# A minibinder against a Leviviricetes coat protein

The starting design is a helical minibinder of 90 residues that lies across the strands of its target, a coat protein from Leviviricetes.

Target: MSITLNSKVFAKTSNVGPTSILLTTRSRGITLPDTILLDHRTKKNPVEAGSVNAIHKISIQRTFINADGVVKVGGVALTFDIPDDMDQTNIDAMYADMKDYQSSAMTERTANTAALLSGVIE

Starting design: SLRDQFFQLVKDFNASTDFDERQQLIQQEQQVINQIRDEYEEGTEALEDADGPASVDAADQLYDQGLDLVTQLQIIADHNAAINAEDASQ

The two are predicted to dock like this:
Amino acid sequence: MSITLNSKVFAKTSNVGPTSILLTTRSRGITLPDTILLDHRTKKNPVEAGSVNAIHKISIQRTFINADGVVKVGGVALTFDIPDDMDQTNIDAMYADMKDYQSSAMTERTANTAALLSGVIE
Amino acid sequence: SLRDQFFQLVKDFNASTDFDERQQLIQQEQQVINQIRDEYEEGTEALEDADGPASVDAADQLYDQGLDLVTQLQIIADHNAAINAEDASQ
């Protein structure tokens, strides 16, 4: 299995668990892997007995070497938490809001990107 | 702890220049990862079986913690395997 993102080929390298896979690209060299974690599971709905939620996680990890030569990994993740009776219209609306935040709200806050990433609430 | 055992194996891998020794260390790294995964799965199942709203939230958090840790350790083990395979091809 492989996935191509931004001209990088991520090929499956391992199973992290029974419902998860790790895909790796070494396009920046063997010492600087980028990875995709895909995980799919269920959990019990917290409100309604007998109901379950589907949990889908897409996570990106990027390895870098800092100025002192220490290897570190940063990451970003998207998680879906979907009750089994949630229809596609509601799912699509949530995802559309997430995408709009990334493109529209971040553009509005471009002048404040450093403040956002520093954790200062303004 | 299993996390301490894993990172000792990584230190031993970095200090070794022998292909067969490194292969054995990679296998041991994978065994420790599998044990860590099993402990998180057992803990998550126990919390889910308790079946209260607080236990469901705790199970979800424990699952995510285990997934994140095992993923980071697996990245390291896969990296070591790739290094050793590259050295053998030289």
């Amino acid at each position: 299995m492989s996935i191509t993102l931004n001209s990088k080929v991520f090929a499956k390298t391992s199973n992290v668990g029974p419902t998860s896979i790790l895909l790796t690209t070494r396009s920046r060299g063997i010492t600087l892997p980028d990875t995709i974690l895909l995980d799919h599971r269920t959990k019990k709905n917290p409100v309604e007995a007998g109901s379950v939620n589907a949990i889908h996680k897409i996570s990106i990890q990027r390895t870098f070497i800092n100025a002192d030569g220490v290897v570190k990994v940063g990451g970003v993740a998207l998680t879906f938490d979907i009750p089994d009776d949630m229809d596609q219209t509601n799912i699509d609306a949530m995802y559309a809001d997430m995408k709009d935040y990334q493109s529209s709200a971040m553009t509005e806050r471009t002048a404040n990107t450093a403040a956002l990433l520093s954790g200062v609430i303004e | 702890s299993l996390r301490d055992q894993f990172f000792q194996l990584v230190k031993d891998f970095n200090a070794s220049t022998d292909f067969d020794e490194r292969q054995q260390l990679i296998q041991q790294e994978q065994q420790v990862i599998n044990q860590i995964r099993d402990e998180y799965e057992e803990g998550t199942e126990a919390l889910e079986d308790a079946d209260g709203p607080a236990s469901v939230d705790a199970a979800d958090q424990l699952y995510d913690q285990g997934l994140d840790l095992v993923t980071q350790l697996q990245i390291i083990a896969d990296h070591n395997a790739a290094i050793n395979a590259e050295d053998a091809s030289q």

The binder's helix 3 makes most of the contacts. Its early turns face the target's charged Asp39, Arg41 and Lys43, its middle covers Val16, Leu22 and Leu37, and its far end reaches Thr13, Ser14 and the loop carrying Ile30. From helix 2, the binder's Arg37 and Glu48 contact the target's Val16 and Lys44.

All structures and changes in binding described here are computed, and none has been confirmed by measurement. Each step is compared with the working design, the best one so far.

## Step 1: H79E

Upon H79E, the complex is predicted to form more readily. The binder's His79 packs against the target's Ile30 and hydrogen-bonds to its backbone. Glu79 rests on neighboring Thr31 instead, while the binder's Ala82 settles against the target's Arg26. The helix end may simply sit better on this loop. H79E is carried forward.

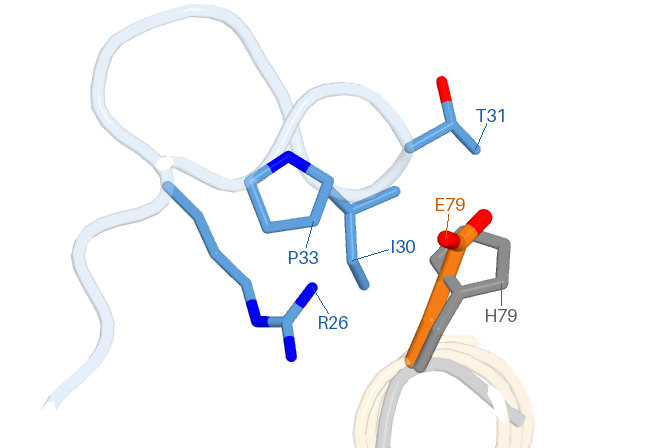
H79E near the target's Arg26, Ile30, Thr31 and Pro33, with the old side chain gray, the new one orange and target residues blue. Each close-up shows one of several predicted models, with close polar atoms joined by dashes; the text goes by what most predictions agree on, which may be fewer bonds.

## Step 2: D64N and L69F

The complex with the D64N, L69F variant is predicted to be tighter. At binder position 64, a salt bridge to the target's Arg41 becomes a neutral hydrogen bond, and position 69 makes no lasting target contact with either side chain. A few contacts disappear, including the salt bridge from the binder's Asp60 to Lys43. These changes do not explain the gain, and neither mutation can be credited alone. Both join the working design.

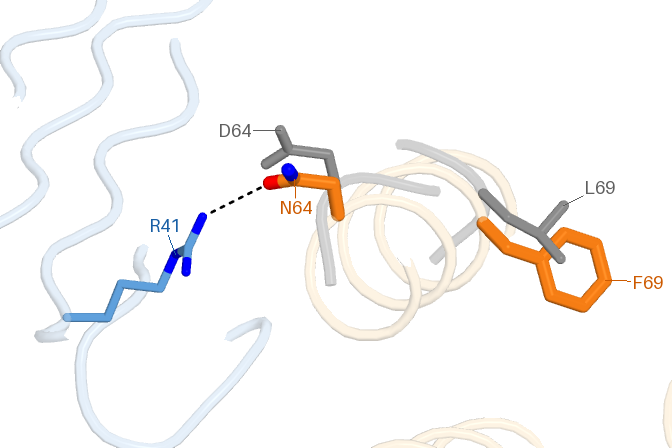
D64N and L69F, shown with the target's Arg41.

## Step 3: D60L and L67E

Here D60L and L67E are examined. Predicted binding is greatly diminished, and the variant cannot be placed reliably on the target. In the working design, Asp60 pairs with the target's Arg41, and Leu67 lies against its Leu37 and Asp39. Removing a salt bridge and putting an acid beside Asp39 could each be costly. Both mutations are dropped.

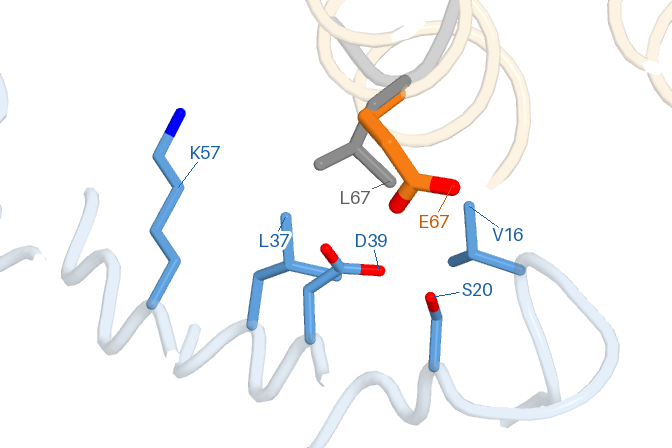
L67E laid onto the earlier design's pose, with the target's Val16, Ser20, Leu37, Asp39 and Lys57.

## Step 4: E41N and D78F

Here E41N with D78F sharply lowers predicted binding, leaving no trustworthy model of the complex. The binder's Glu41 only grazes the target's Pro18, whereas Asp78 hydrogen-bonds to the target's Thr13 and Ser14. A phenyl ring cannot make those bonds, so D78F is the likelier cause, though it is not tested alone. Neither is kept.

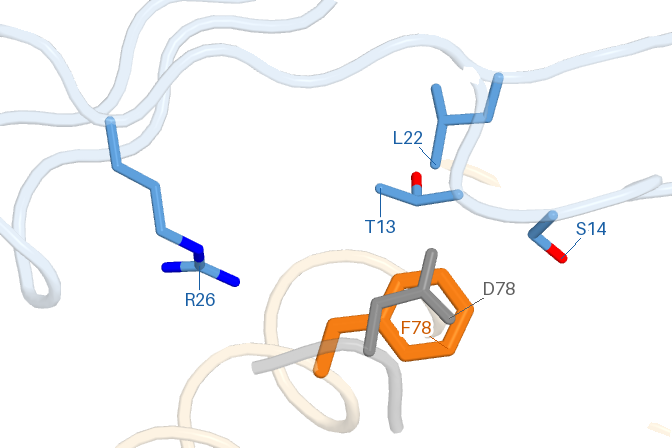
D78F near the target's Thr13, Ser14, Leu22 and Arg26.

## Step 5: Q74F

The interaction made by the Q74F variant gains predicted strength. The binder's Gln74 lies against the target's Ser14 and Leu22, while Phe74 covers Ser14 and Val16. The binder's Asp78 now also packs against Thr13, although Val70 and Ile75 ease away from Val16 and Leu22, respectively. A ring probably buries this largely nonpolar patch better than an amide does. Q74F enters the working design.

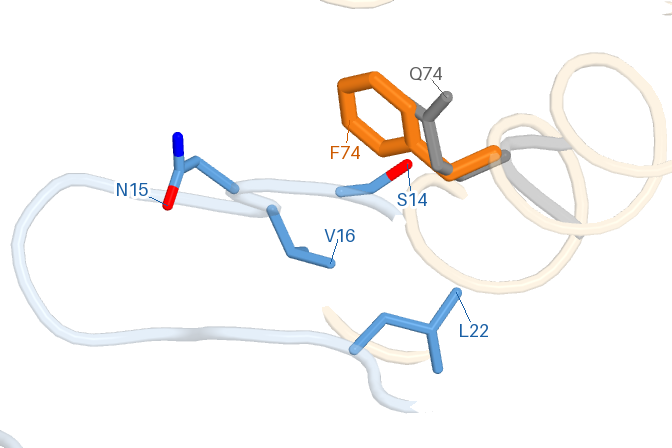
Q74F beside the target's Ser14, Asn15, Val16 and Leu22.

## Step 6: D78S

When D78S is introduced into the working design, predicted binding is weakened. The binder's Ser78 hydrogen-bonds to the target's Arg26 but gives up the bonds that aspartate makes to Thr13 and Ser14. Serine seems too short to reach that pair, and Asp78 stays.

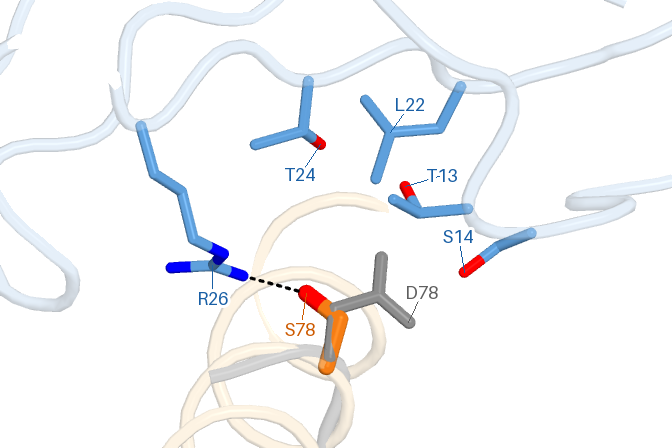
D78S among the target's Thr13, Ser14, Leu22, Thr24 and Arg26.

## Step 7: D78S and E79Y

Upon D78S with E79Y, the complex is predicted to form far less readily, and its arrangement becomes uncertain. Since D78S alone does less damage, tyrosine appears to add to the loss, perhaps because its ring fits poorly where the binder's Glu79 meets the target's Thr31. The pair is discarded.

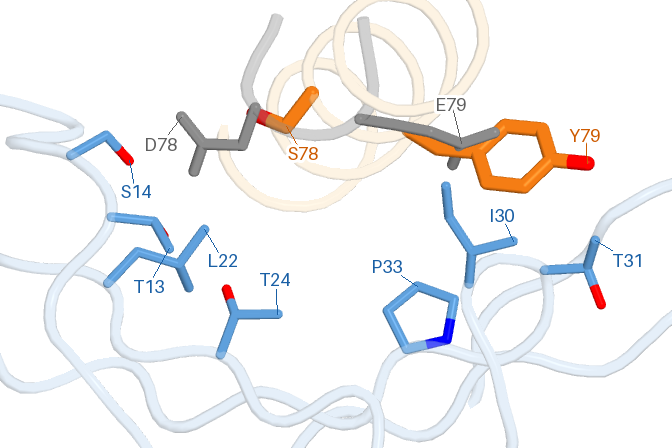
D78S and E79Y with the target's Thr13, Ser14, Leu22, Thr24, Ile30, Thr31 and Pro33.

## Step 8: R37E and Q72S

The complex with the R37E, Q72S variant is predicted to be much looser. The binder's Arg37 hydrogen-bonds to the backbone of the target's Val16 and lies against Gly17, whereas Glu37 bonds only to the Gly17 backbone. Shortening the binder's Gln72 removes its hydrogen bond to the target's Gln61. Either loss may matter, and both original residues remain.

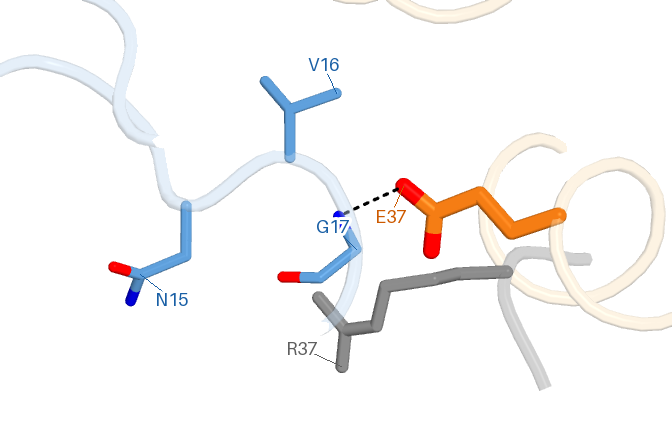
R37E beside the target's Asn15, Val16 and Gly17.

## Step 9: E79M and I83V

Here E79M and I83V are examined. Together they diminish predicted binding. The binder's Met79 rests on the target's Thr31 as glutamate does, and position 83 barely reaches the loop with either side chain. The contacts offer no clear explanation, and neither mutation is kept.

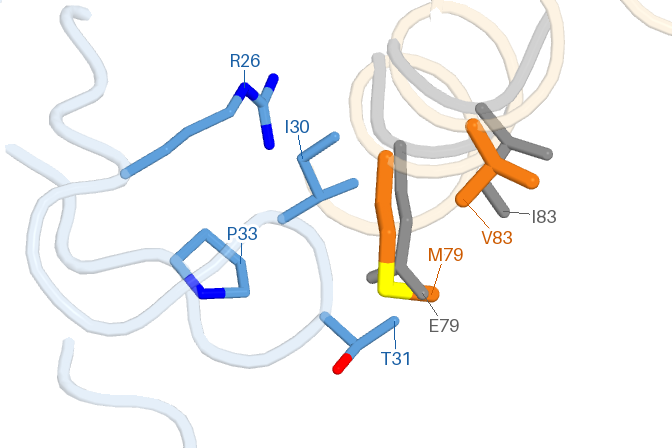
E79M and I83V near the target's Arg26, Ile30, Thr31 and Pro33.

## Step 10: A82L

Here A82L lowers predicted binding. The binder's Leu82 touches the target's Ile30 as well as Arg26, and new contacts appear along the strands. One helical turn away, however, the binder's Asp78 loses its hydrogen bonds to Thr13, Ser14 and Arg26. The larger side chain probably shifts the helix end, trading well-placed polar bonds for extra packing. Ala82 stays.

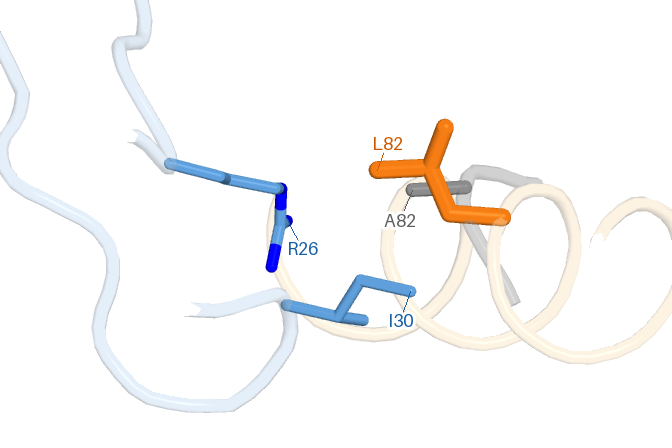
A82L against the target's Arg26 and Ile30.

## Step 11: Y63S and E79N

The interaction made by the Y63S, E79N variant loses much of its predicted strength. The binder's Tyr63 lies across the target's Asp39 and Arg41 and hydrogen-bonds to Asp39, whereas serine offers only a bond to Arg41. The binder's Asn79 leaves Thr31 to bond with Arg26. Losing the ring plausibly contributes, but the two effects cannot be separated. Both are dropped.

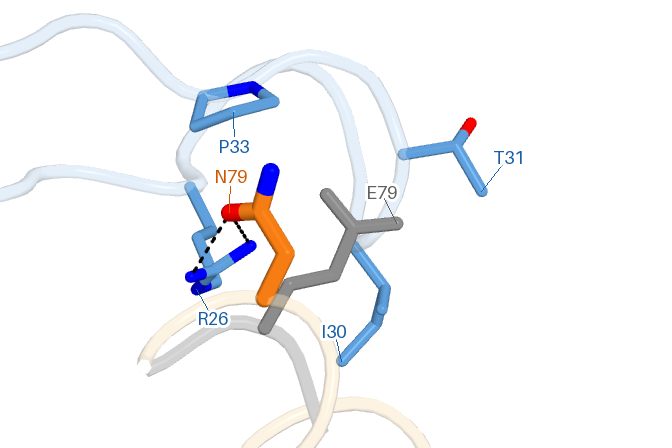
E79N near the target's Arg26, Ile30, Thr31 and Pro33.

## Step 12: E48Q and A82V

When E48Q and A82V are introduced, predicted binding is weakened. The binder's Gln48 loses the backbone hydrogen bond to the target's Lys44, and its Asp68 no longer pairs with Lys57. Val82 reaches the target's Ile30, while Asp78 abandons Thr13 and Ser14 for a salt bridge with Arg26. The resemblance to A82L suggests that valine is partly responsible. The working design is unchanged.

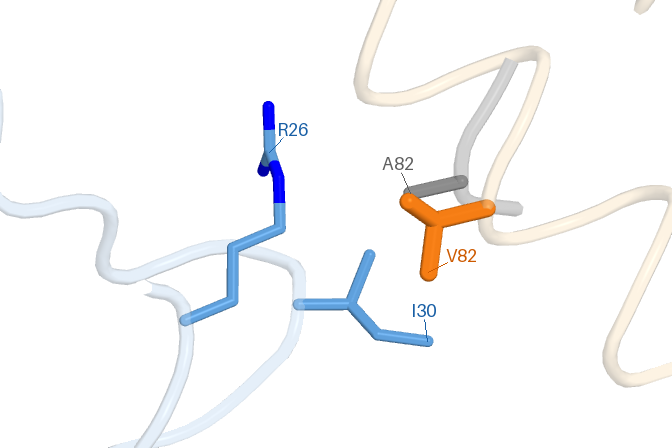
A82V against the target's Arg26 and Ile30.

## Step 13: Y63G

Upon Y63G, the complex is predicted to form less readily. The binder's Gly63 only brushes the target's Arg41 and loses Asp39 altogether. This single mutation supports a role for tyrosine's ring and hydroxyl, although glycine may also destabilize the helix. Tyr63 is retained.

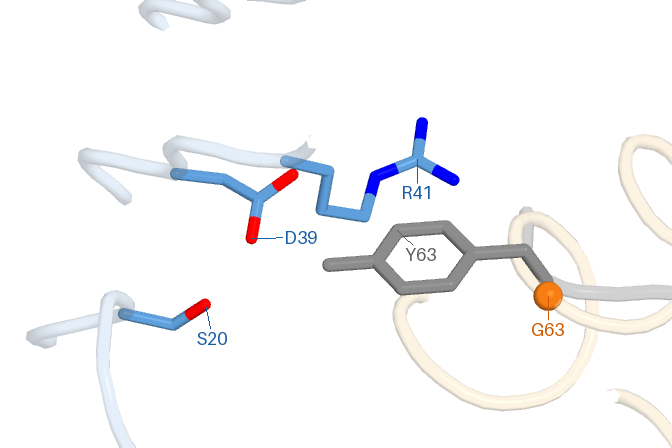
Y63G near the target's Ser20, Asp39 and Arg41.

## Step 14: A82T

The complex with the A82T variant is predicted to be looser. The binder's Thr82 adds contact with the target's Ile30, and Asp78 again trades its bonds to Thr13 and Ser14 for a salt bridge with Arg26. Leucine, valine and threonine all accompany the loss of those bonds, which points to size rather than polarity. Alanine stays.

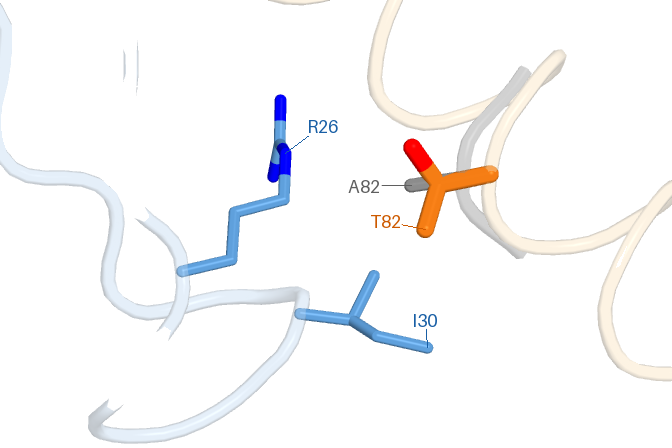
A82T against the target's Arg26 and Ile30.

## Step 15: D78E

Here D78E is examined, and predicted binding is diminished by it. The binder's Glu78 keeps aspartate's contacts and adds a hydrogen bond to the target's Thr24, so the contacts do not account for the loss. The longer, more flexible side chain may cost more to hold in place. Asp78 remains.

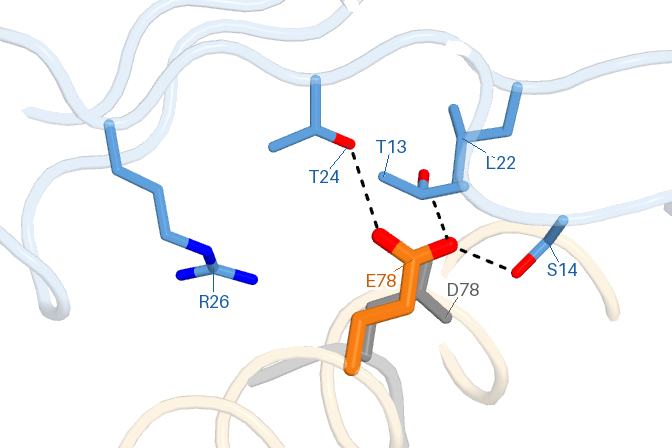
D78E among the target's Thr13, Ser14, Leu22, Thr24 and Arg26.

## Step 16: V70D

Here V70D greatly lowers predicted binding. Binder position 70 only skims the target's Val16 with either side chain, so no lost contact explains the result. A charge near this nonpolar patch may be poorly solvated, and aspartate also forms helices poorly. The mutation is dropped.

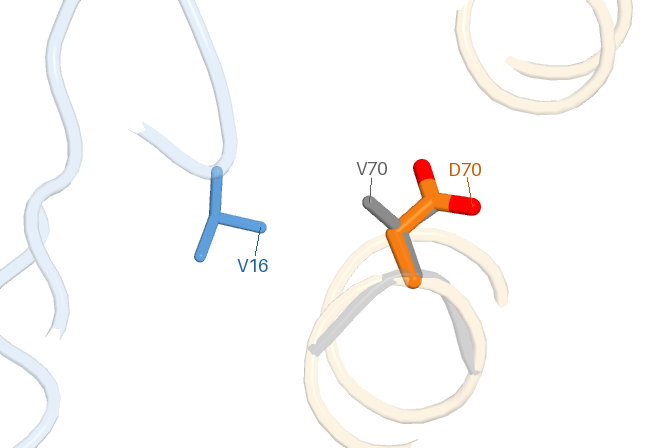
V70D beside the target's Val16.

## The resulting design

The best design overall comes from step 5 and carries D64N, L69F, Q74F and H79E. It is predicted to bind far better than the start, and its interface is modelled with confidence.

Final design: SLRDQFFQLVKDFNASTDFDERQQLIQQEQQVINQIRDEYEEGTEALEDADGPASVDAADQLYNQGLDFVTQLFIIADENAAINAEDASQ

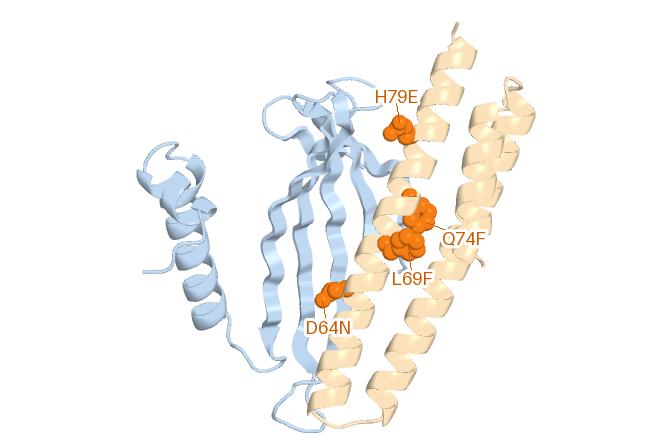
The whole final complex, with the target pale blue, the binder pale orange and side chains that differ from the start as orange spheres.

## What this target wants from a binder

The predictions favor a long helix with a nonpolar middle and polar anchors on either side. In the middle, they favor phenylalanine at binder position 74 over the target's Ser14 and Val16, with an uncharged valine at 70. Leu67 covers the target's Leu37, though it is only changed as part of a pair.

Toward the target's Asp39 and Arg41, they favor tyrosine at binder position 63, supported by Asp60 and Asn64. The evidence for those last two, and for the hydrogen bonds from the binder's Arg37, Glu48 and Gln72, also comes only from paired mutations.

At the far end, they favor aspartate at binder position 78 to engage the target's Thr13 and Ser14, glutamate at 79 against Thr31, and a small alanine at 82 beside Arg26. They argue against enlarging 82, shortening or lengthening 78, stripping the side chain from 63, or placing an acid at 70, even when such a change adds contacts.